The target was the cell cycle response regulator CtrA from Filomicrobium.

Target sequence: MQILLADDDTATLNFLKHALQGDGHDVSVAEDGNVALEQLTAPGATFALLIADVDMPGLDGITLCQRAATFAADMPILLMSAHHAELERVNGLSNARYEFLLKPFALEDMRAAVQRLLS

Starting binder sequence: RRRERRGLSRGERRRERRRERRRERKRRFLTPLQRKIIKIFLKHGPSDKLLKIYDEGFKAIERADGNYEELGKLLIKRILEAIKEQ

A model of the two together, with the target as the first chain:
């Protein structure tokens, strides 16, 4: 499956990319929300899943989700944040399929969320 | 107006606040531990074996009721030992 993974923390980005590639996914990466949005709107782009950190500079992950919902409403989204308070903002995404993972999380929990969202 | 608000949920509120504080303490410990492990993996290259050791240790700490520093040190030690075997 083609997955877009967005996180401004390069170490986390590479770590999660390796885990997802080990599961057989094709992973594209973005180091900020604006780069992620550019990839999502590129001609011919077909991502099955967006995984995005909420706490990105520039365009944050919740805003990225809101934008994606306007042109890729059927694409599920996995949001990640170190801050439980962001869950309230995520609950406002009424017309999107999404899950939320609070950092730090075990890789098994991310994999299970990915399986649920892709199924 | 000195009305004490004692009800059926007072004990429930105390237990929930204690659970929240325990979860917060655990997260404050796990966050830097995870970052340290991720940096080790980037330096030495992750492998299926290393990722499994990490995930098992992380889940063990998540289930623990304390002793986080000792468990975290053990997890780091197991990872470094596994790297030496490669």
């Amino acid at each position: 499956m083609q997955i877009l993974l967005a996180d401004d923390d390069t170490a986390t980005l590479n770590f999660l990319k390796h885990a997802l590639q080990g599961d057989g996914h094709d992973v594209s990466v973005a180091e900020d929300g604006n780069v992620a949005l550019e990839q999502l709107t590129a001609p011919g782009a077909t991502f099955a899943l967006l995984i995005a950190d909420v706490d990105m500079p520039g365009l944050d992950g919740i805003t990225l989700c809101q934008r994606a919902a306007t042109f890729a409403a059927d694409m599920p989204i996995l949001l990640m944040s170190a801050h439980h308070a962001e869950l309230e903002r995520v609950n406002g995404l009424s017309n999107a399929r999404y899950e939320f993972l609070l950092k730090p999380f075990a890789l098994e929990d991310m994999r299970a969320a990915v399986q649920r969202l892709l199924s | 107006r000195r009305r004490e608000r004692r009800g059926l949920s007072r004990g429930e509120r105390r237990r929930e606040r204690r659970r929240e504080r325990r979860r917060e303490r655990k997260r404050r410990f796990l966050t830097p531990l995870q970052r340290k492990i991720i940096k080790i993996f980037l330096k030495h290259g992750p492998s299926d074996k290393l990722l499994k050791i990490y995930d098992e240790g992380f889940k063990a700490i998540e289930r623990a009721d304390g002793n986080y520093e000792e468990l975290g040190k053990l997890l780091i030690k197991r990872i470094l030992e596994a790297i030496k075997e490669q």

All structures and binding effects described here were computed, and only experiments could confirm them.

## Candidate 1: R27V/I38Y/D55W/F58R

In the binder's first helix, Arg27 had rested against target Leu102, and Ile38 against Ala11 and Phe15. In its second helix, Asp55 had hydrogen-bonded to the backbone of target Leu107 and Glu108, while Phe58 covered Pro104, Phe105 and Ala106.

With R27V/I38Y/D55W/F58R installed, the design was predicted to be a far inferior binder, and the starting design remained the parent sequence. No reliable bound arrangement emerged. Losing both the hydrogen bonds and the aromatic cover was plausibly costly, but the four effects could not be separated.

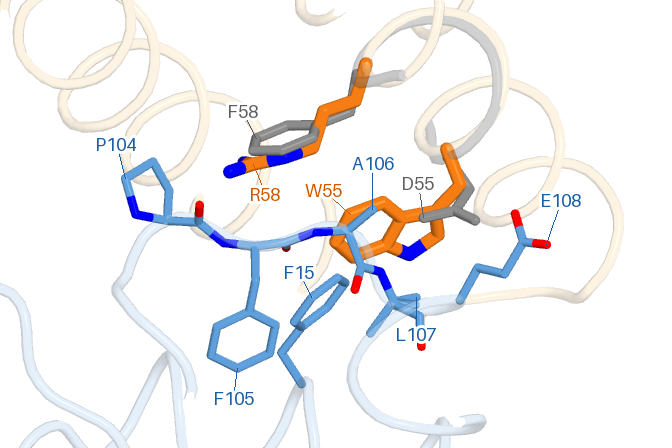
D55W and F58R, laid onto the earlier design's pose, with old side chains in gray, new ones in orange, and target Phe15 and Pro104 through Glu108 in blue. Only one of the repeated predictions is pictured each time, with dashes for its possible hydrogen bonds; the discussion ignores those that don't recur across predictions.

## Candidate 2: E62H

Glu62, in the binder's second helix, had sat close to another negative charge, target Asp109. With E62H introduced, the computed affinity fell sharply, and the edit was dropped.

The histidine could not be placed with confidence. Removing a repulsion would ordinarily help, so the contacts did not explain this result.

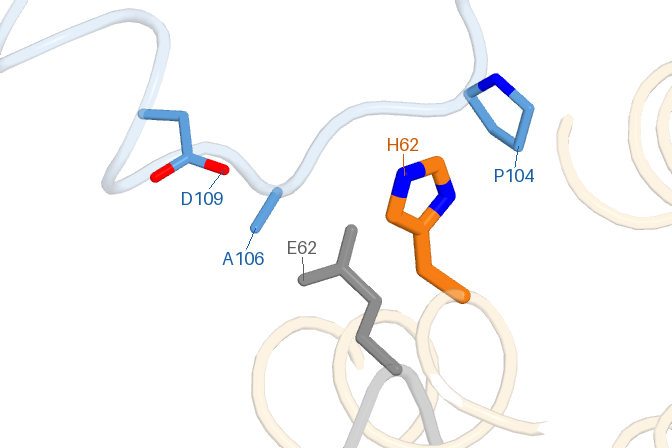
E62H beside target Pro104, Ala106 and Asp109.

## Candidate 3: K59F

Binder Lys59, also in the second helix, had leaned on target Ala106 and formed a salt bridge with Asp109. With K59F, the binder was expected to bind less tightly, so the lysine stayed.

The new contacts were uncertain, but a phenyl ring cannot pair with a carboxylate and probably suited this acidic patch poorly.

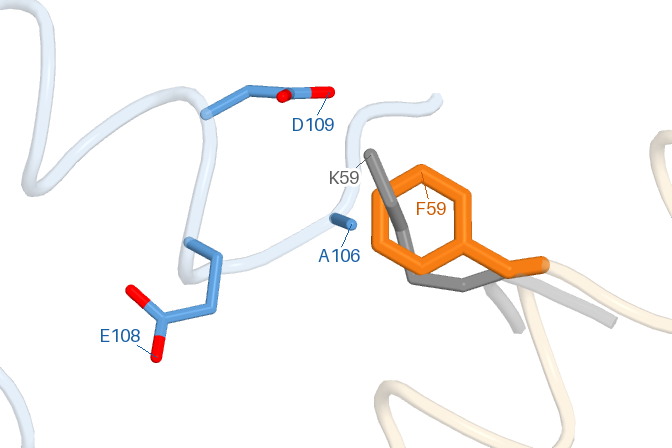
K59F with target Ala106, Glu108 and Asp109.

## Candidate 4: F58L

The ring of binder Phe58 had lain across the target loop at Pro104, Phe105 and Ala106. There was reason to expect that F58L made binding weaker, and it was not kept.

The modelled complex was too uncertain to interpret. Leucine preserved the hydrophobic character, which suggested that the size or flat face of the ring mattered as well.

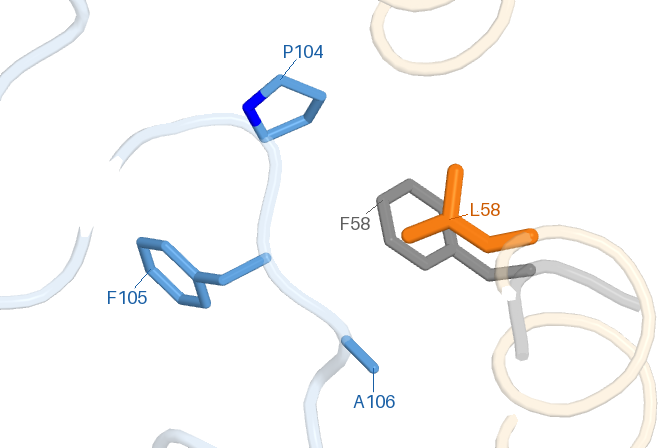
F58L at the target loop residues Pro104, Phe105 and Ala106.

## Candidate 5: D55E

Binder Asp55 had touched target Leu107 and hydrogen-bonded to the backbone there and at Glu108, despite the nearby Glu108 carboxylate. Introducing D55E greatly decreased the predicted affinity, and the parent sequence stood.

No dependable binding geometry was found. Aspartate is well suited to capping the exposed amides at the start of a helix, and one extra methylene may have carried the carboxylate past them.

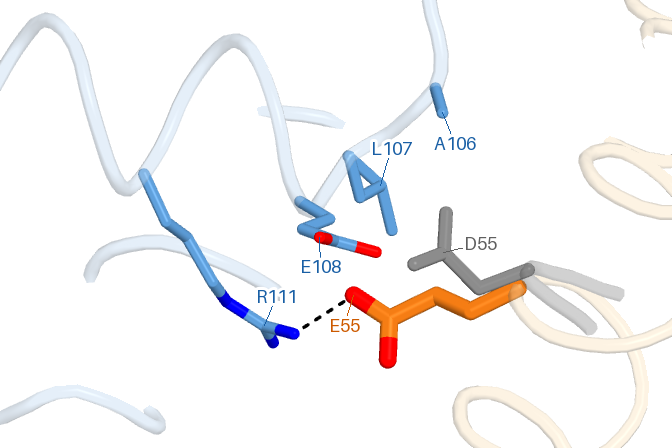
D55E near target Ala106, Leu107, Glu108 and Arg111.

## Candidate 6: L30V/L42I/Y54F/F58I

On the binder's first helix, Leu30 had only grazed target Pro104, and Leu42 had met Ala11 and Asn14. On the second, Tyr54 had contacted target Phe15 and Leu107, with Phe58 over the Pro104 loop.

Predicted affinity after L30V/L42I/Y54F/F58I was much reduced, and all four edits were discarded. The binder had no well-defined position on the target. Losing the Phe58 ring may have contributed, as may putting three β-branched residues into helices, but neither effect was isolated.

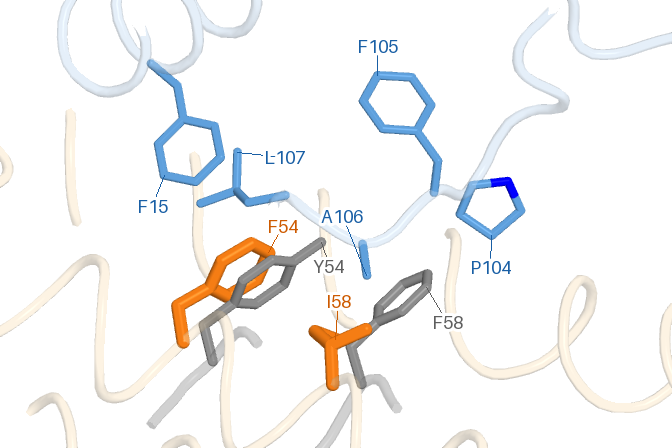
F58I and Y54F with target Phe15 and Pro104 through Leu107.

## Candidate 7: R27T/L30F/L42W/D55N

Binder Arg27 had touched target Leu102, Leu30 had brushed Pro104, and Leu42 had sat against Ala11 and Asn14. Binder Asp55 had held the backbone of target Leu107 and Glu108.

With R27T/L30F/L42W/D55N installed, the design was modelled as a much poorer binder and was set aside. Its contacts could not be assigned. The two new aromatics might have crowded the interface, or neutral asparagine might have gripped the backbone less well than aspartate.

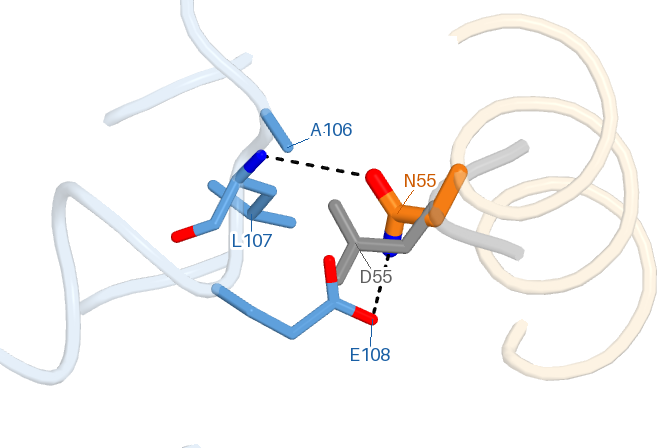
D55N alongside target Ala106, Leu107 and Glu108.

## Candidate 8: R27A/Q34R/I38V/F41M

All four edits lay in the binder's first helix. Arg27 had contacted target Leu102, and Gln34 had touched Pro104 while hydrogen-bonding to the Phe105 backbone. Ile38 and Phe41 had both pressed on target Phe15, with Ile38 also reaching Ala11.

With R27A/Q34R/I38V/F41M introduced, the predicted affinity dropped steeply, and none of the edits was retained. There was no trustworthy complex to inspect. Thinner packing around target Phe15 was one possible cause among several.

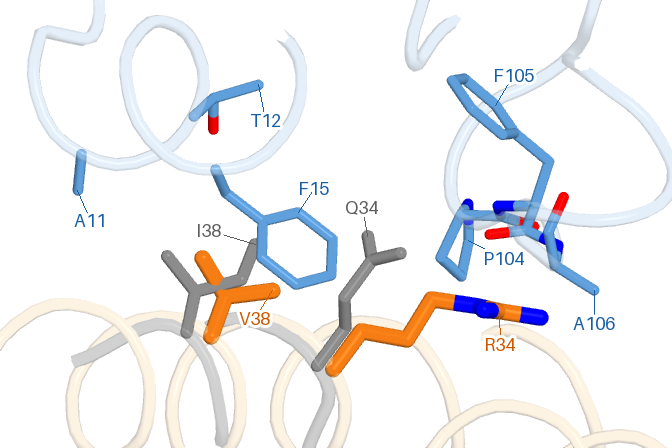
I38V and Q34R, laid onto the earlier design's pose, near target Ala11, Thr12, Phe15, Pro104 and Phe105.

## Candidate 9: D55G

This edit removed the side chain of binder Asp55, the residue hydrogen-bonded to the backbone of target Leu107 and Glu108. With D55G, the binder was expected to bind far less tightly, and the aspartate remained.

The binding mode was unresolved. Glycine offers no side-chain acceptor and tends to loosen a helix, which probably outweighed any relief of repulsion from target Glu108.

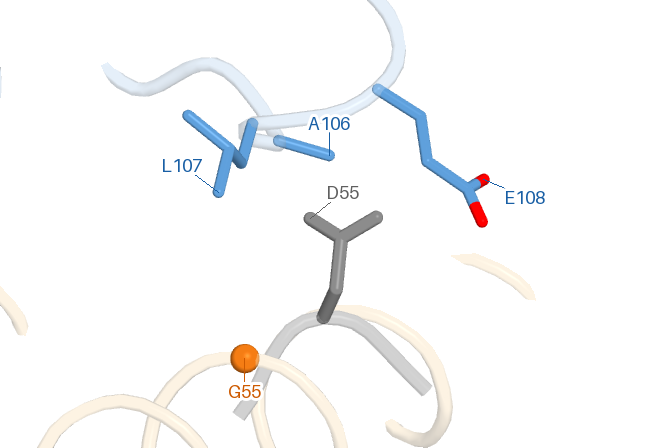
D55G opposite target Ala106, Leu107 and Glu108.

## Candidate 10: L51H

Leu51, early in the binder's second helix, had made hydrophobic contact with target Phe15 and Leu107. There was reason to expect that L51H made binding much stronger, and this candidate became the parent sequence.

His51 kept the contact with target Leu107, exchanged Phe15 for Ala19, and hydrogen-bonded to Arg111. Nearby, binder Tyr54 gained a hydrogen bond to the target Phe105 backbone and a contact with Ala106, while binder Asp55 settled against Glu108. A compact ring able both to pack and to accept a hydrogen bond seemed to seat this stretch of helix better.

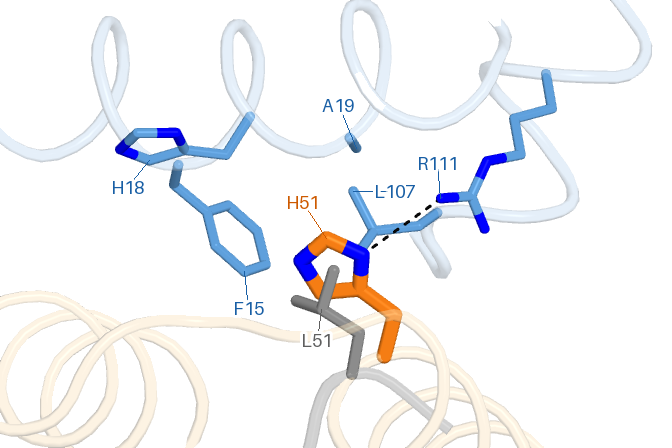
L51H among target Phe15, His18, Ala19, Leu107 and Arg111.

## Candidate 11: R27Y/P46H/D48Q/F58W

Binder Arg27 had lain against target Leu102, and Pro46, in the loop between the first two helices, against His18. In the second helix, Asp48 had no consistent partner, while Phe58 covered target Pro104 through Ala106.

Introducing R27Y/P46H/D48Q/F58W greatly decreased the computed affinity, so the parent sequence still carried only L51H. No convincing placement was obtained. Tryptophan may have been too bulky for the target loop, or losing proline may have relaxed the binder's turn, but no single edit could be blamed.

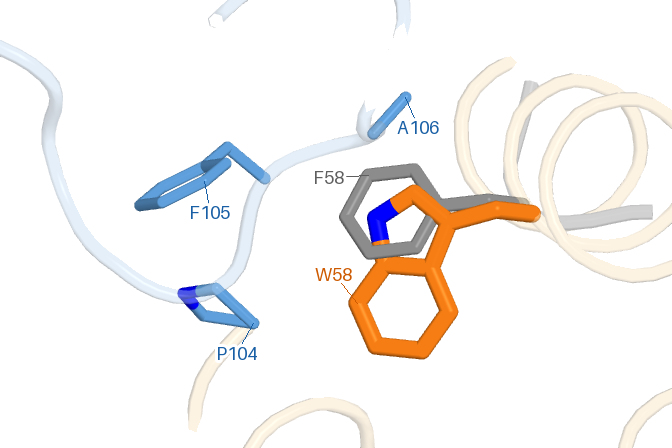
F58W with target Pro104, Phe105 and Ala106.

## Candidate 12: F58L

Leucine again replaced the binder ring that covered target Pro104, Phe105 and Ala106, this time with His51 present. Predicted affinity after F58L was greatly reduced, and Phe58 was kept.

Leu58 touched the same three residues, and binder Leu30 now met Pro104. However, binder Gln34 lost its hydrogen bond to the Phe105 backbone, Tyr54 left Ala106, and Glu62 was no longer close to Asp109. The smaller side chain apparently shifted the fit along the loop, at its neighbours' expense.

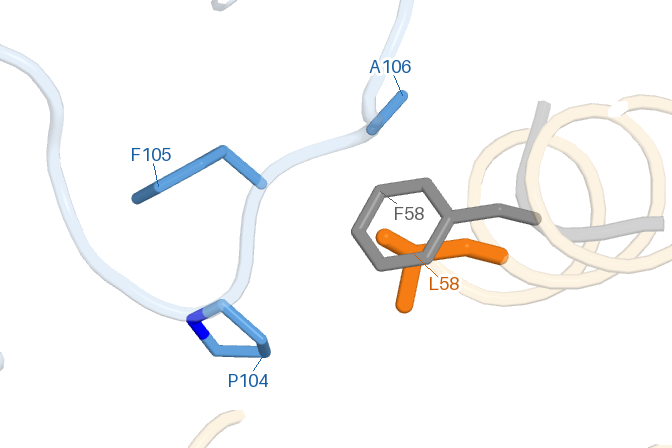
F58L in the His51 binder, beside target Pro104, Phe105 and Ala106.

## Candidate 13: K59R

In the parent sequence, binder Lys59 lay along target Ala106 and Glu108 and paired with Asp109. With K59R installed, the design was predicted to be a roughly equivalent binder, and the edit was not carried forward.

Arg59 formed salt bridges with both Glu108 and Asp109 but gave up Ala106. The extra ion pair may simply have offset the lost packing. Together with K59F, this suggested that positive charge mattered more than which residue supplied it.

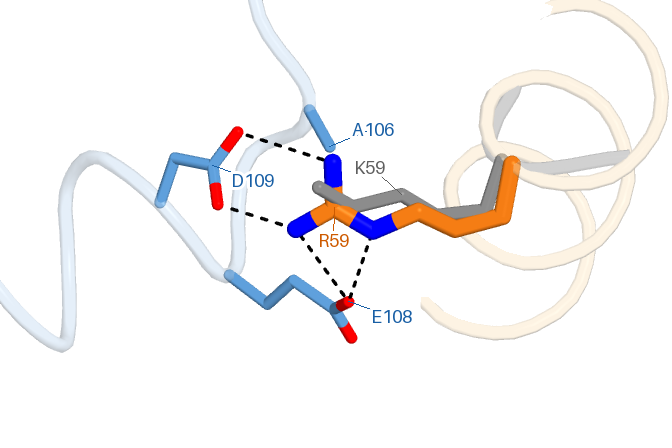
K59R next to target Ala106, Glu108 and Asp109.

## Candidate 14: H51F

Binder His51 had nestled against target Ala19 and Leu107 and hydrogen-bonded to Arg111. With H51F introduced, the modelled affinity fell, so the histidine stayed.

Phe51 reached more widely, touching target Phe15, His18, Ala19 and Leu107, but the Arg111 bond was gone and binder Tyr54 lost contact with Ala106. Since both leucine and phenylalanine trailed histidine, its polarity or compact shape seemed worth more than added hydrophobic surface.

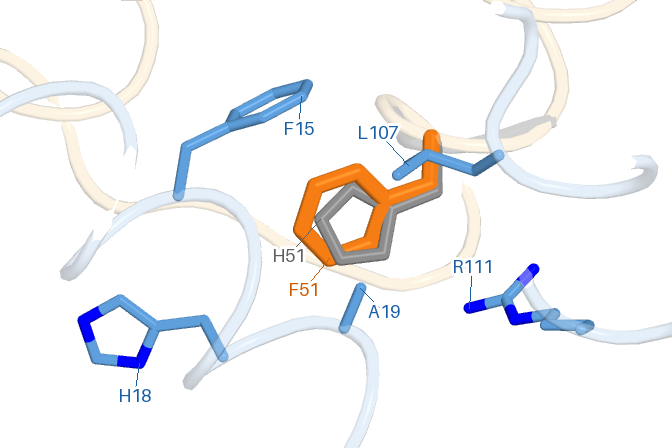
H51F among target Phe15, His18, Ala19, Leu107 and Arg111.

## Candidate 15: Q34W/I38N/P46Q/L74K

Binder Gln34 had touched target Pro104 and bonded to the Phe105 backbone, Ile38 had met Ala11 and Phe15, and Pro46 had rested on His18. Leu74, in the binder's third helix, had made no lasting target contact.

With Q34W/I38N/P46Q/L74K, the binder was expected to bind more tightly, and all four edits joined L51H in the parent sequence.

Trp34 spanned target Thr12, Phe15, Lys103 and Pro104, while Asn38 retained Ala11 and Phe15. Gln46 hydrogen-bonded to the target Asn14 backbone and touched Phe15 and His18; Lys74 still had no steady partner. The broad indole and the new loop bond may have outweighed the losses: the backbone bond from position 34, the salt bridge from binder Arg35 to target Asp9, and the packing of Asp55 against Glu108. The credit belonged to the set, as no edit was tested alone.

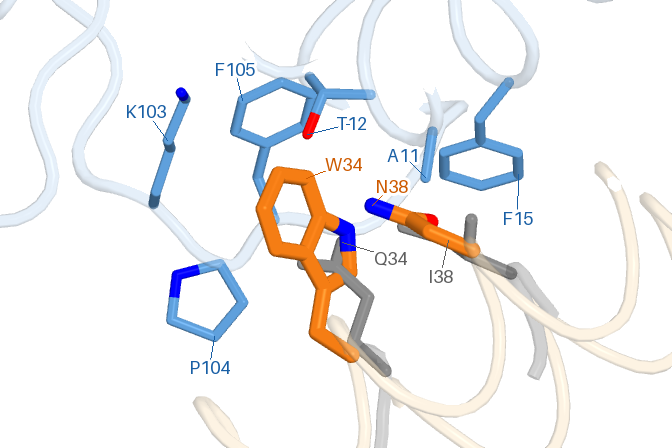
Q34W and I38N with target Ala11, Thr12, Phe15 and Lys103 through Phe105.

## Candidate 16: F58D

Aspartate replaced binder Phe58, which had continued to cover target Pro104, Phe105 and Ala106. There was reason to expect that F58D made binding far weaker, and it was rejected.

The binder could not be reliably positioned. A short carboxylate would cover little of this nonpolar loop and would be costly to bury there.

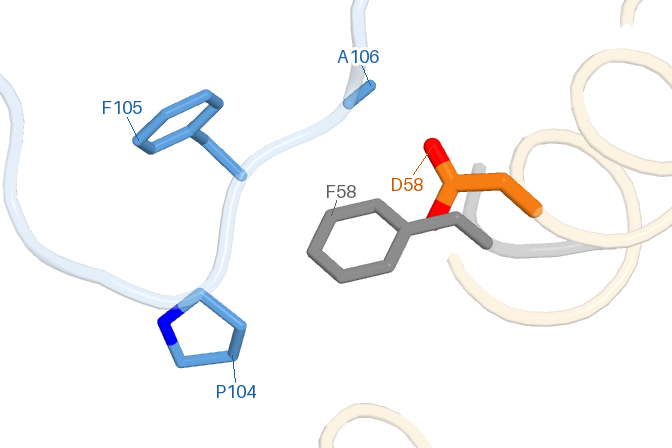
F58D, laid onto the earlier design's pose, at target Pro104, Phe105 and Ala106.

## The resulting design

The best design was candidate 15, carrying Q34W/I38N/P46Q/L51H/L74K relative to the start. It was predicted to bind far better than the starting design, with a confidently modelled interface.

Final sequence: RRRERRGLSRGERRRERRRERRRERKRRFLTPLWRKINKIFLKHGQSDKLHKIYDEGFKAIERADGNYEELGKKLIKRILEAIKEQ

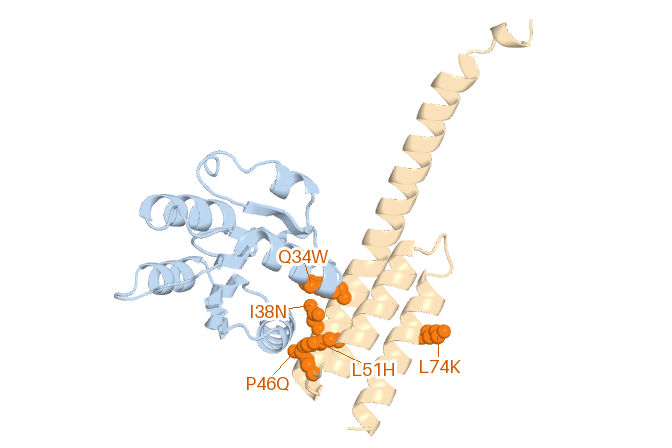
The whole final complex, with the target in pale blue, the binder in pale orange, and side chains that differ from the start as orange spheres.

## What this target wanted

The predictions favored a second helix fitted closely to target Pro104 through Asp109. Binder position 58 did best with phenylalanine, and position 55 with a short aspartate bonded to the target backbone. Tyr54 supplied packing and another backbone bond, though it was never edited alone. Position 59 accepted lysine or arginine beside the target's acidic pair. Histidine was preferred at 51, although its bond to target Arg111 was absent from the final model and may not have been the whole explanation.

Around target Phe15, the predictions favored binder Trp34, Asn38 and Gln46 as a group, introduced together with Lys74. They combined a broad aromatic surface with polar side chains, beside the retained hydrophobic Phe41 and Leu42.

The predictions argued against leucine or aspartate at binder position 58, lengthening or removing the Asp55 side chain, phenylalanine at 51 or 59, and histidine at 62, even though Glu62 sat near a like charge.